# Side-chain replacements in a minibinder against a DUF302 domain

The site on this DUF302 domain-containing protein from Actinomycetes posed a problem of both charge and shape. Its largely helical surface mixed acidic side chains and arginines with small residues such as alanine, serine and threonine, so a partner had to accommodate both charges while fitting closely between them. The starting binder was an arginine-rich, 72-residue design that met the site with two helices.

Target sequence: MDFTLEATVAEPYEQTLARVRAGLADAGFGVLTEIDLSATLRAKLGVETPPQVILGACRPQLAHRAVQADPRVAALLPCNVVVRSAGESATAVTVMDPDVLTSLSDRPGLSEVVADARTRLTGLLADLTEAEAGHAPRS

Starting binder sequence: SKRQRIIVLRRRLRAIFRVEFQVRRQLRRARRRARQGGDRARRRVRRLRRDLRAVIKLRRATLRELRRVIAA

A model of the two together, with the target as the first chain:
Amino acid sequence: MDFTLEATVAEPYEQTLARVRAGLADAGFGVLTEIDLSATLRAKLGVETPPQVILGACRPQLAHRAVQADPRVAALLPCNVVVRSAGESATAVTVMDPDVLTSLSDRPGLSEVVADARTRLTGLLADLTEAEAGHAPRS
Amino acid sequence: SKRQRIIVLRRRLRAIFRVEFQVRRQLRRARRRARQGGDRARRRVRRLRRDLRAVIKLRRATLRELRRVIAA
């Protein structure tokens, strides 16, 4: 199993980032942490890298249930969503696959929390590429 | 091992079915509320329909993988 869920969006970085933030809110996730990685690397090391941000996404209802099922899981939370420029008109979005948690823990109750989170994040990624593809919204 | 992979995949599939059931139930309630009007209810219907498509995709992919592992 791969450890990420991924999408490449044919949009500039800032437009995709705005849609990711709105999509997370629509999916019921708040952003608890944010690391502007490209700015940090420039400030600390003097290196230029493509724009990239790491968003720590959290849905408190799911996070609470996950930690109740296995307190060790807190070390792997929040769920990181990475938005990275992949060119002038392309942006990569990478999400930690919540099934990583069930690969590391077999505690009862964790599987349903993980499936719920994975469902929501999969839907977010699908929306990003659906609008980019210009596909008719007939579903 | 193959046996352990099957156990993991079956556990994931059961969890996906539970989530699908929850999404379908919530969608029925949201559709009833949207018939009474309100933009909030209509936005929730759109979100839940997206979630339903996503969980069906995950169910199908997980079942395909389970079948592949069993057949191997």

All structures and changes in binding came from prediction, not measurement. Each mutant was made from, and compared with, the best design so far. All replacements were in the binder.

## Arginine 11 to alanine, glutamine 22 to leucine, arginine 43 to tryptophan and leucine 58 to glutamine

Together, these replacements greatly reduced predicted binding, and no reliable complex was modelled. Binder Arg11 had rested against target Ser111, and Leu58 against target Arg118 and Thr119; the other two positions had made no consistent contact. Lost packing was a plausible cause, but no single replacement could be blamed.

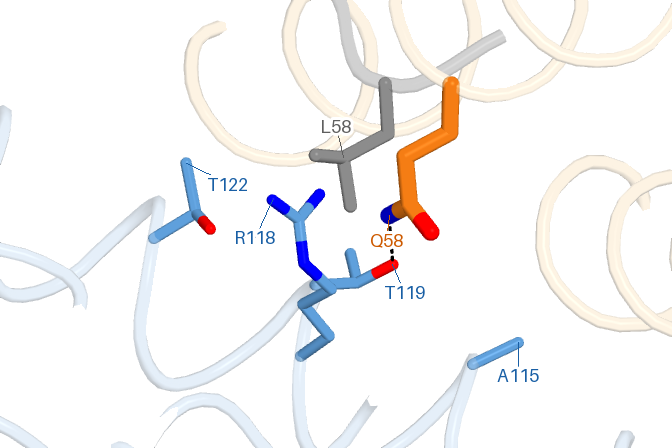
Leucine 58 to glutamine near target Arg118 and Thr119, with the old side chain gray, the new one orange and target residues blue. Here and below, any dashes link polar atoms that lie close in one sampled model; the discussion ignores those that don't recur across predictions.

## Alanine 54 to arginine

Predicted binding fell sharply with alanine 54 to arginine. The alanine, in the binder's second helix, had sat against target Thr119 and Thr122. The mutant had no dependable placement, suggesting that a long, charged side chain did not fit there.

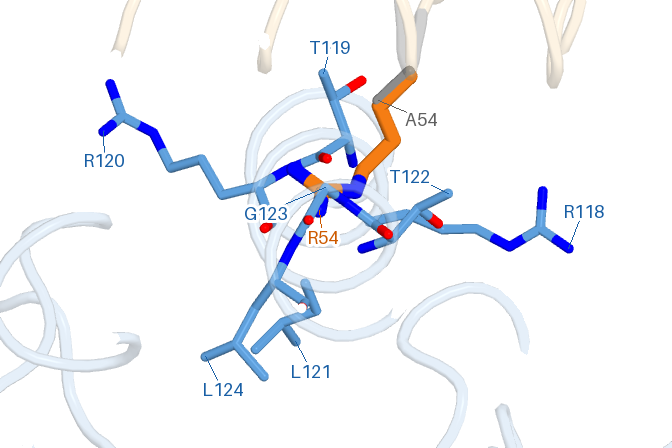
Alanine 54 to arginine, overlaid on the earlier pose, near target Thr119 and Thr122.

## Arginine 12 to histidine, arginine 47 to aspartate, arginine 50 to tyrosine and leucine 58 to histidine

This mutant showed greatly reduced predicted binding and no credible pose. Binder Arg12 and Arg50 had formed salt bridges with target Asp99 and Asp127, and Arg47 had hydrogen-bonded to the backbone of target Asp26. Removing three positive charges facing acidic residues probably hurt, although Leu58 changed too.

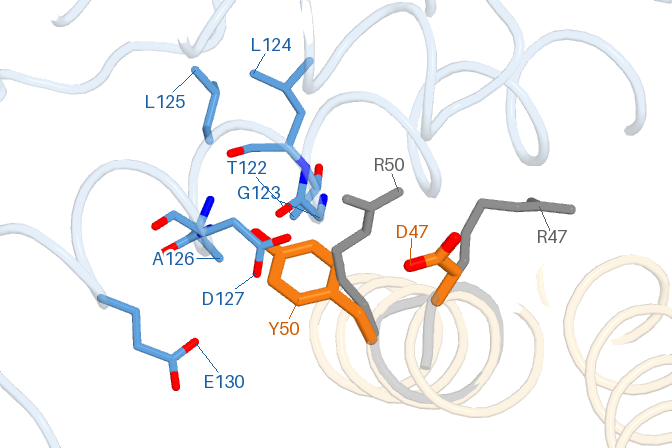
Arginine 50 to tyrosine and arginine 47 to aspartate, overlaid on the earlier pose, with target Gly123, Asp127 and Glu130.

## Valine 19 to glutamate

Valine 19 to glutamate strongly reduced predicted binding, leaving the binder's position uncertain. The valine, in the first helix, had touched target Ala115 and Asp116. Glutamate would have brought a negative charge beside that aspartate, a likely source of repulsion.

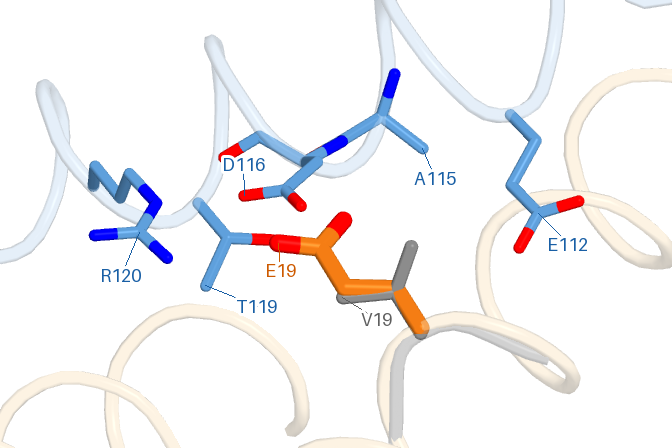
Valine 19 to glutamate, overlaid on the earlier pose, near target Ala115 and Asp116.

## Arginine 50 to tyrosine and leucine 58 to lysine

Predicted binding was much reduced by this pair, with no reliable complex. Tyrosine could not reproduce the salt bridge to target Asp127, and lysine would have placed a positive charge beside target Arg118. Either could have been responsible.

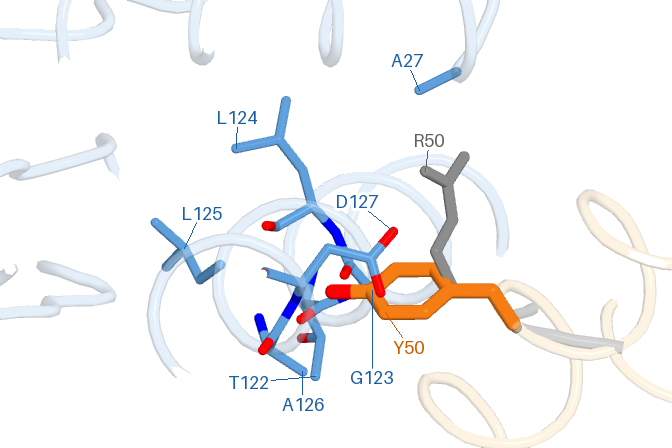
Arginine 50 to tyrosine, overlaid on the earlier pose, near target Gly123 and Asp127.

## Arginine 12 to lysine and phenylalanine 17 to leucine

These two replacements improved predicted binding, and both were carried forward. Binder Lys12 kept the packing and salt bridge with target Asp99 but lost the arginine's hydrogen bond to target Ser103. Position 17 had no persistent target contact before or after. The contacts did not explain the gain.

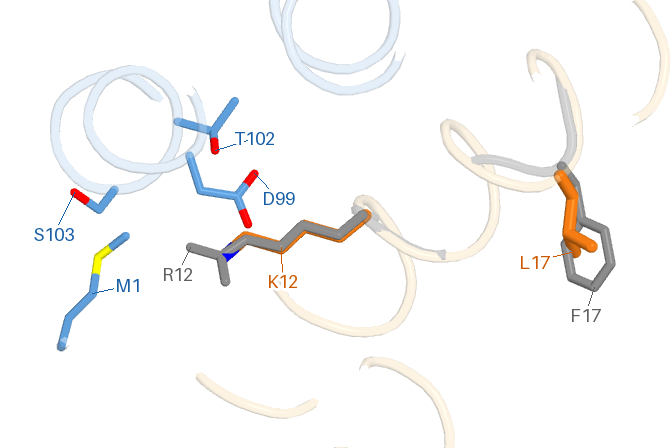
Arginine 12 to lysine and phenylalanine 17 to leucine, with target Asp99, Thr102 and Ser103.

## Isoleucine 16 to tyrosine

Predicted binding improved with isoleucine 16 to tyrosine, and this mutant became the best design so far. Isoleucine had only grazed target Ala115, whereas tyrosine lay against it and hydrogen-bonded to target Arg118. The ring apparently supplied both nonpolar surface and the reach for a polar contact.

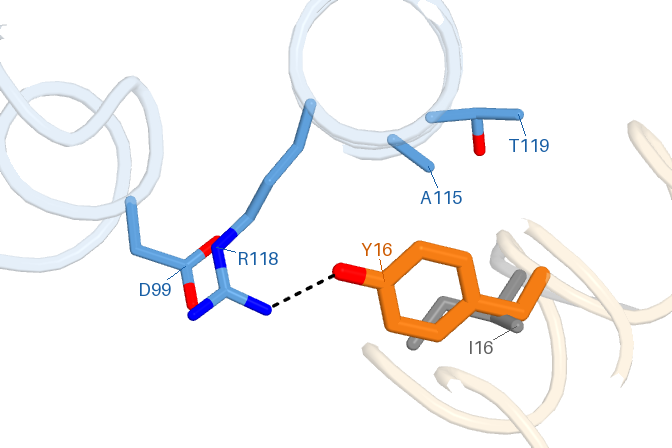
Isoleucine 16 to tyrosine, with target Ala115 and Arg118.

## Tyrosine 16 to leucine and arginine 47 to glutamine

The double mutant had reduced predicted binding. Binder Leu16 still touched target Ala115 but could not hydrogen-bond to Arg118. Binder Gln47 contacted target Asp26 and bonded to its backbone, but lacked the salt bridge that Arg47 had by then formed. Binder Arg44 also came near the like-charged target Arg120. These effects could not be separated.

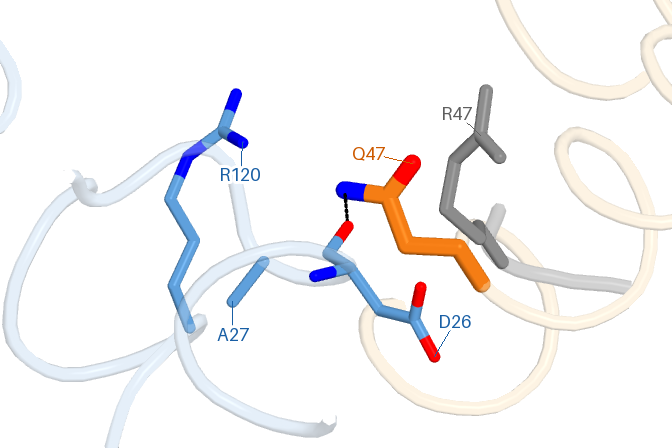
Arginine 47 to glutamine, with target Asp26, Ala27 and Arg120.

## Arginine 11 to phenylalanine and valine 19 to leucine

A large reduction in predicted binding followed, and the binder could not be placed with confidence. Its Arg11 had lain against target Ser111, and Val19 against target Ala115, Asp116 and Thr119. A rigid ring at the first position or extra length at the second may have disturbed the fit.

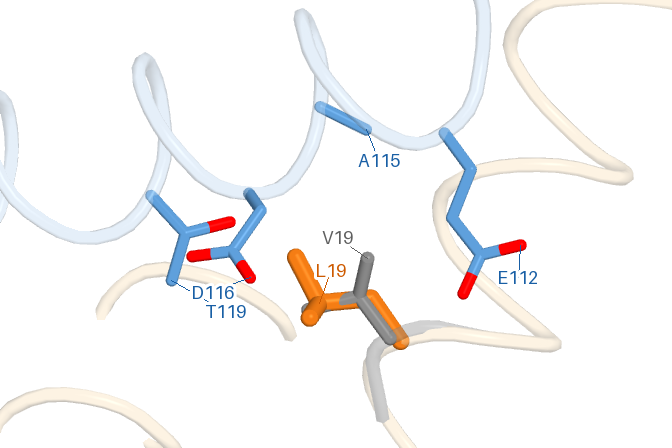
Valine 19 to leucine, overlaid on the earlier pose, near target Ala115, Asp116 and Thr119.

## Glutamate 20 to arginine, arginine 43 to lysine, aspartate 51 to tryptophan and valine 55 to asparagine

This combination improved predicted binding, and all four replacements were retained. Binder Trp51 lay against target Ala27 and Arg120, where aspartate had hardly reached the surface. Binder Asn55 kept valine's contact with target Thr119 and added a hydrogen bond, while Lys12 gained packing and a hydrogen bond with target Thr102. Positions 20 and 43 made no lasting contact. The gain could be assigned only to the set.

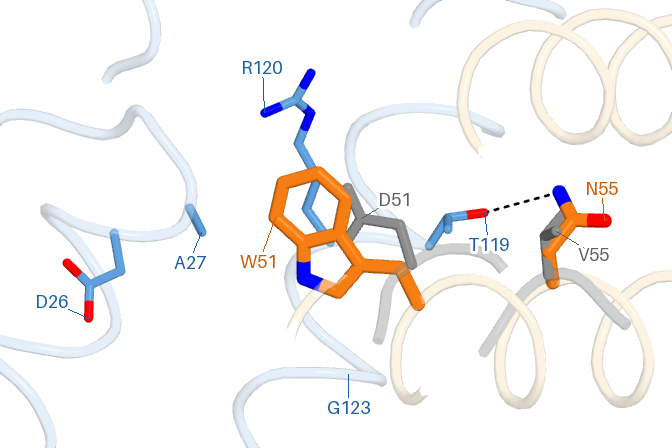
Aspartate 51 to tryptophan and valine 55 to asparagine, with target Ala27, Thr119 and Arg120.

## Asparagine 55 to lysine

Asparagine 55 to lysine greatly reduced predicted binding and gave no trustworthy pose. The compact amide had fitted against target Thr119 and hydrogen-bonded to it. Lysine was probably too long, and its charge may have been unwelcome near target Arg118 and Arg120.

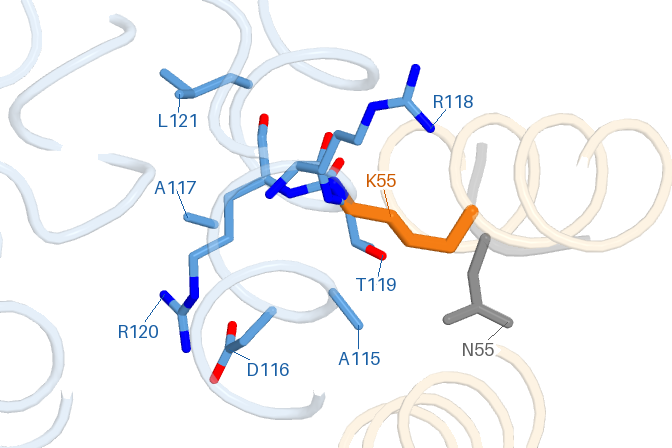
Asparagine 55 to lysine, overlaid on the earlier pose, near target Arg118, Thr119 and Arg120.

## Arginine 11 to serine and alanine 15 to lysine

Predicted binding dropped steeply for this mutant, whose placement was unresolved. Binder Arg11 had hydrogen-bonded to the backbone of target Asp106 and touched Pro108 and Ser111, a span that serine was unlikely to cover. Lysine may also have crowded target Ser111 and Glu112, where the alanine had nestled.

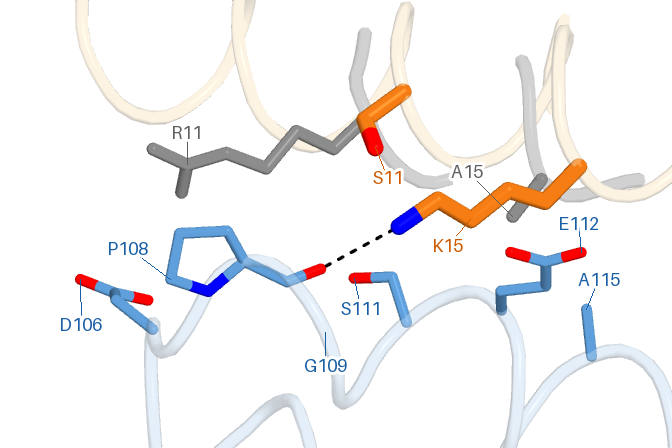
Alanine 15 to lysine and arginine 11 to serine, with target Asp106, Pro108, Ser111 and Glu112.

## Arginine 50 to lysine

Arginine 50 to lysine left predicted binding essentially unchanged and was not kept. Lysine preserved the packing and salt bridge with target Asp127 and added a bridge to target Glu130. Either long, positive side chain appeared to serve.

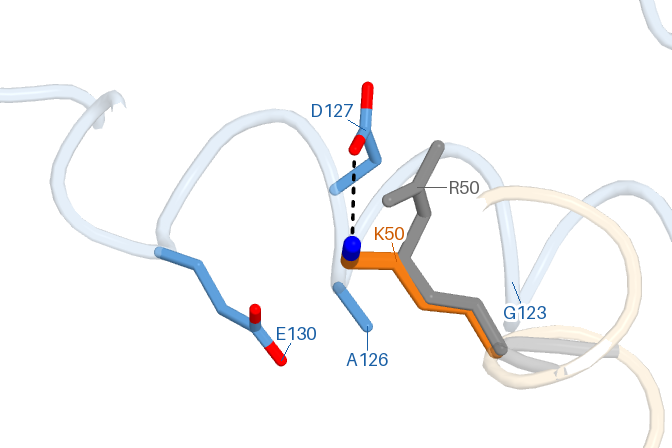
Arginine 50 to lysine, with target Asp127 and Glu130.

## Tryptophan 51 to glutamate

Predicted binding was about the same with tryptophan 51 to glutamate, so tryptophan stayed. Glutamate still touched target Arg120 but not Ala27. Binder Arg47 lost its salt bridge to target Asp26 and approached Arg120. Neither the ring nor that bridge therefore seemed essential.

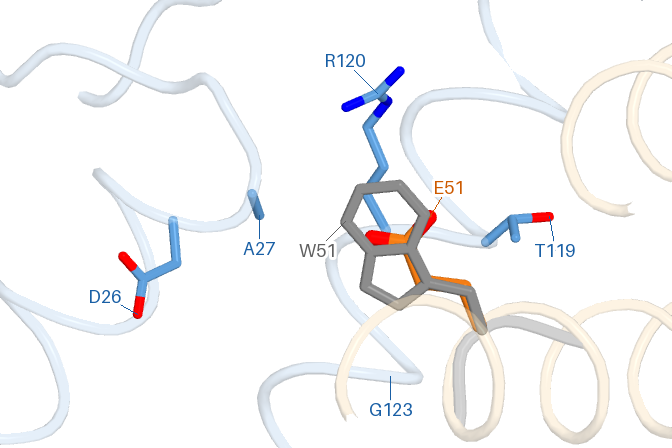
Tryptophan 51 to glutamate, with target Asp26, Ala27 and Arg120.

## Alanine 15 to phenylalanine, glutamine 22 to tryptophan, arginine 47 to tyrosine and arginine 50 to serine

These replacements severely reduced predicted binding, and no convincing complex emerged. They put a ring where alanine had met target Ser111 and Glu112, and removed the side chains that had bonded to target Glu112, Asp26 and Asp127. Crowding and lost polar contacts may both have contributed.

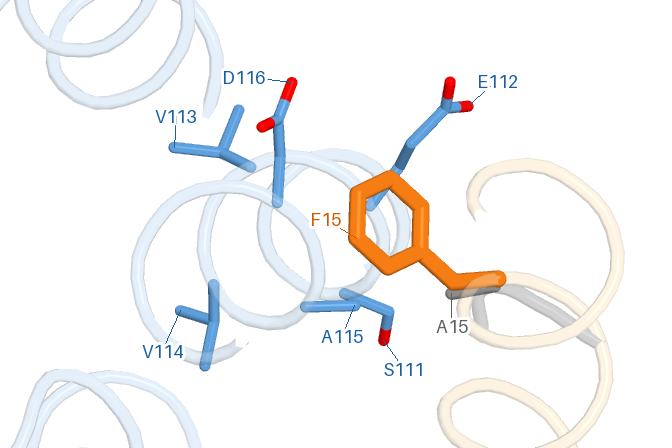
Alanine 15 to phenylalanine, overlaid on the earlier pose, near target Ser111 and Glu112.

## Alanine 15 to leucine

Alone, alanine 15 to leucine greatly reduced predicted binding and left no reliable pose. The space against target Ser111 and Glu112 seemed to admit little more than a methyl group, consistent with the mutants carrying lysine or phenylalanine there.

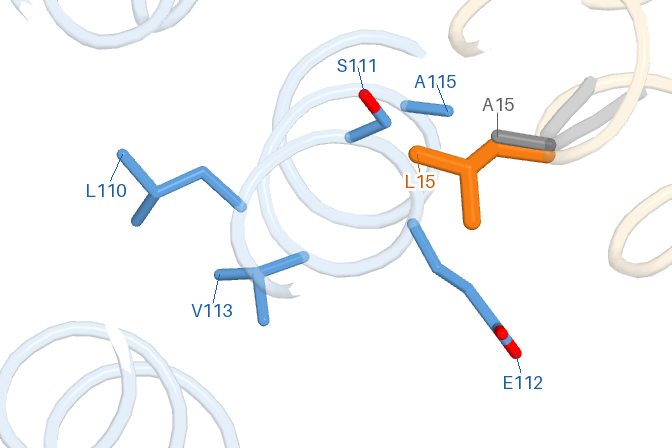
Alanine 15 to leucine, overlaid on the earlier pose, near target Ser111 and Glu112.

## Asparagine 55 to histidine

With asparagine 55 to histidine, predicted binding was sharply reduced. Histidine lost the hydrogen bond to target Thr119 and only brushed that residue. Since valine had been accommodated here and lysine had not, size probably mattered as well as hydrogen bonding.

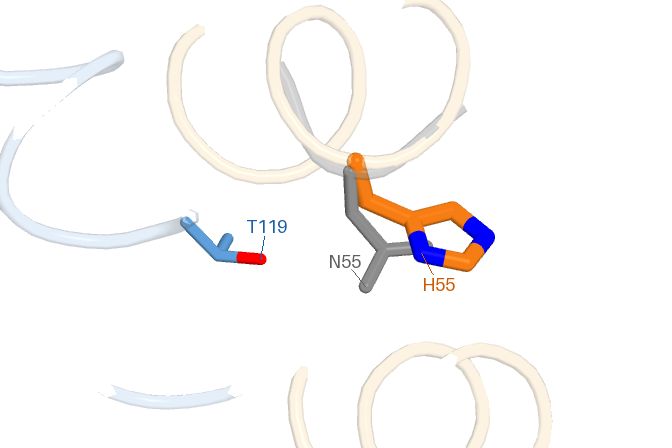
Asparagine 55 to histidine, with target Thr119.

## Leucine 58 to proline

Leucine 58 to proline caused a large reduction in predicted binding. Proline scarcely reached target Arg118, against which leucine had rested. Binder Tyr16 also lost its hydrogen bond to Arg118, and Lys12 its contacts with target Thr102. Proline may have distorted the second helix and shifted the wider interface.

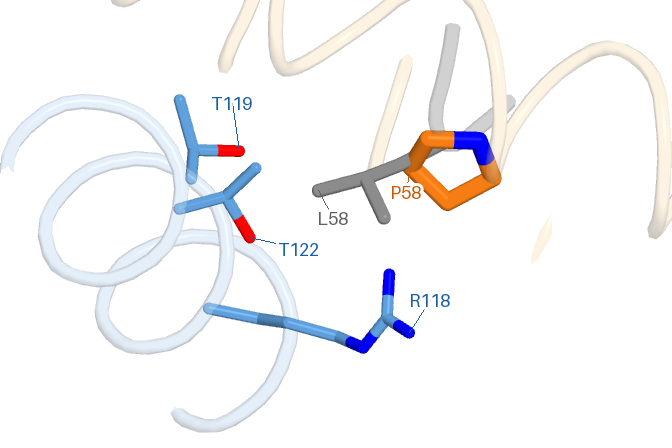
Leucine 58 to proline, with target Arg118, Thr119 and Thr122.

## The resulting design and the requirements of the site

The best design overall carried Lys12, Tyr16, Leu17, Arg20, Lys43, Trp51 and Asn55 as its replacements. Its predicted binding was greatly improved over the start, and its interface was modelled with confidence.

Final binder sequence: SKRQRIIVLRRKLRAYLRVRFQVRRQLRRARRRARQGGDRARKRVRRLRRWLRANIKLRRATLRELRRVIAA

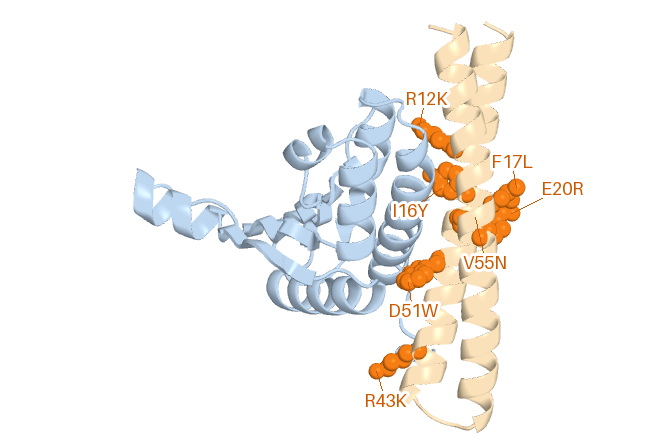
The final complex, with the target pale blue, the binder pale orange and side chains that differ from the start as orange spheres.

The predictions favored a compact center: binder Ala15 against target Ser111 and Glu112, Val19 against Ala115 and Asp116, Ala54 against Thr122, and Asn55 bonded to Thr119. Beside these, binder Tyr16 and Leu58 engaged target Arg118, by hydrogen bonding and packing respectively.

Around this center, the models placed positive side chains opposite the target's acids. Binder Lys12 paired with target Asp99, Arg18 with Glu112, Arg47 with Asp26, Arg50 with Asp127 and Arg53 with Glu130, while Arg11 reached the Asp106 backbone. Position 50 accepted lysine equally well, and position 51 accepted tryptophan or glutamate.

The predictions argued most clearly against larger side chains at binder positions 15, 54 and 55, a negative charge at 19 and proline at 58. They also disfavored removing the positive charge at 11, 47 or 50, although that was tested only alongside other replacements.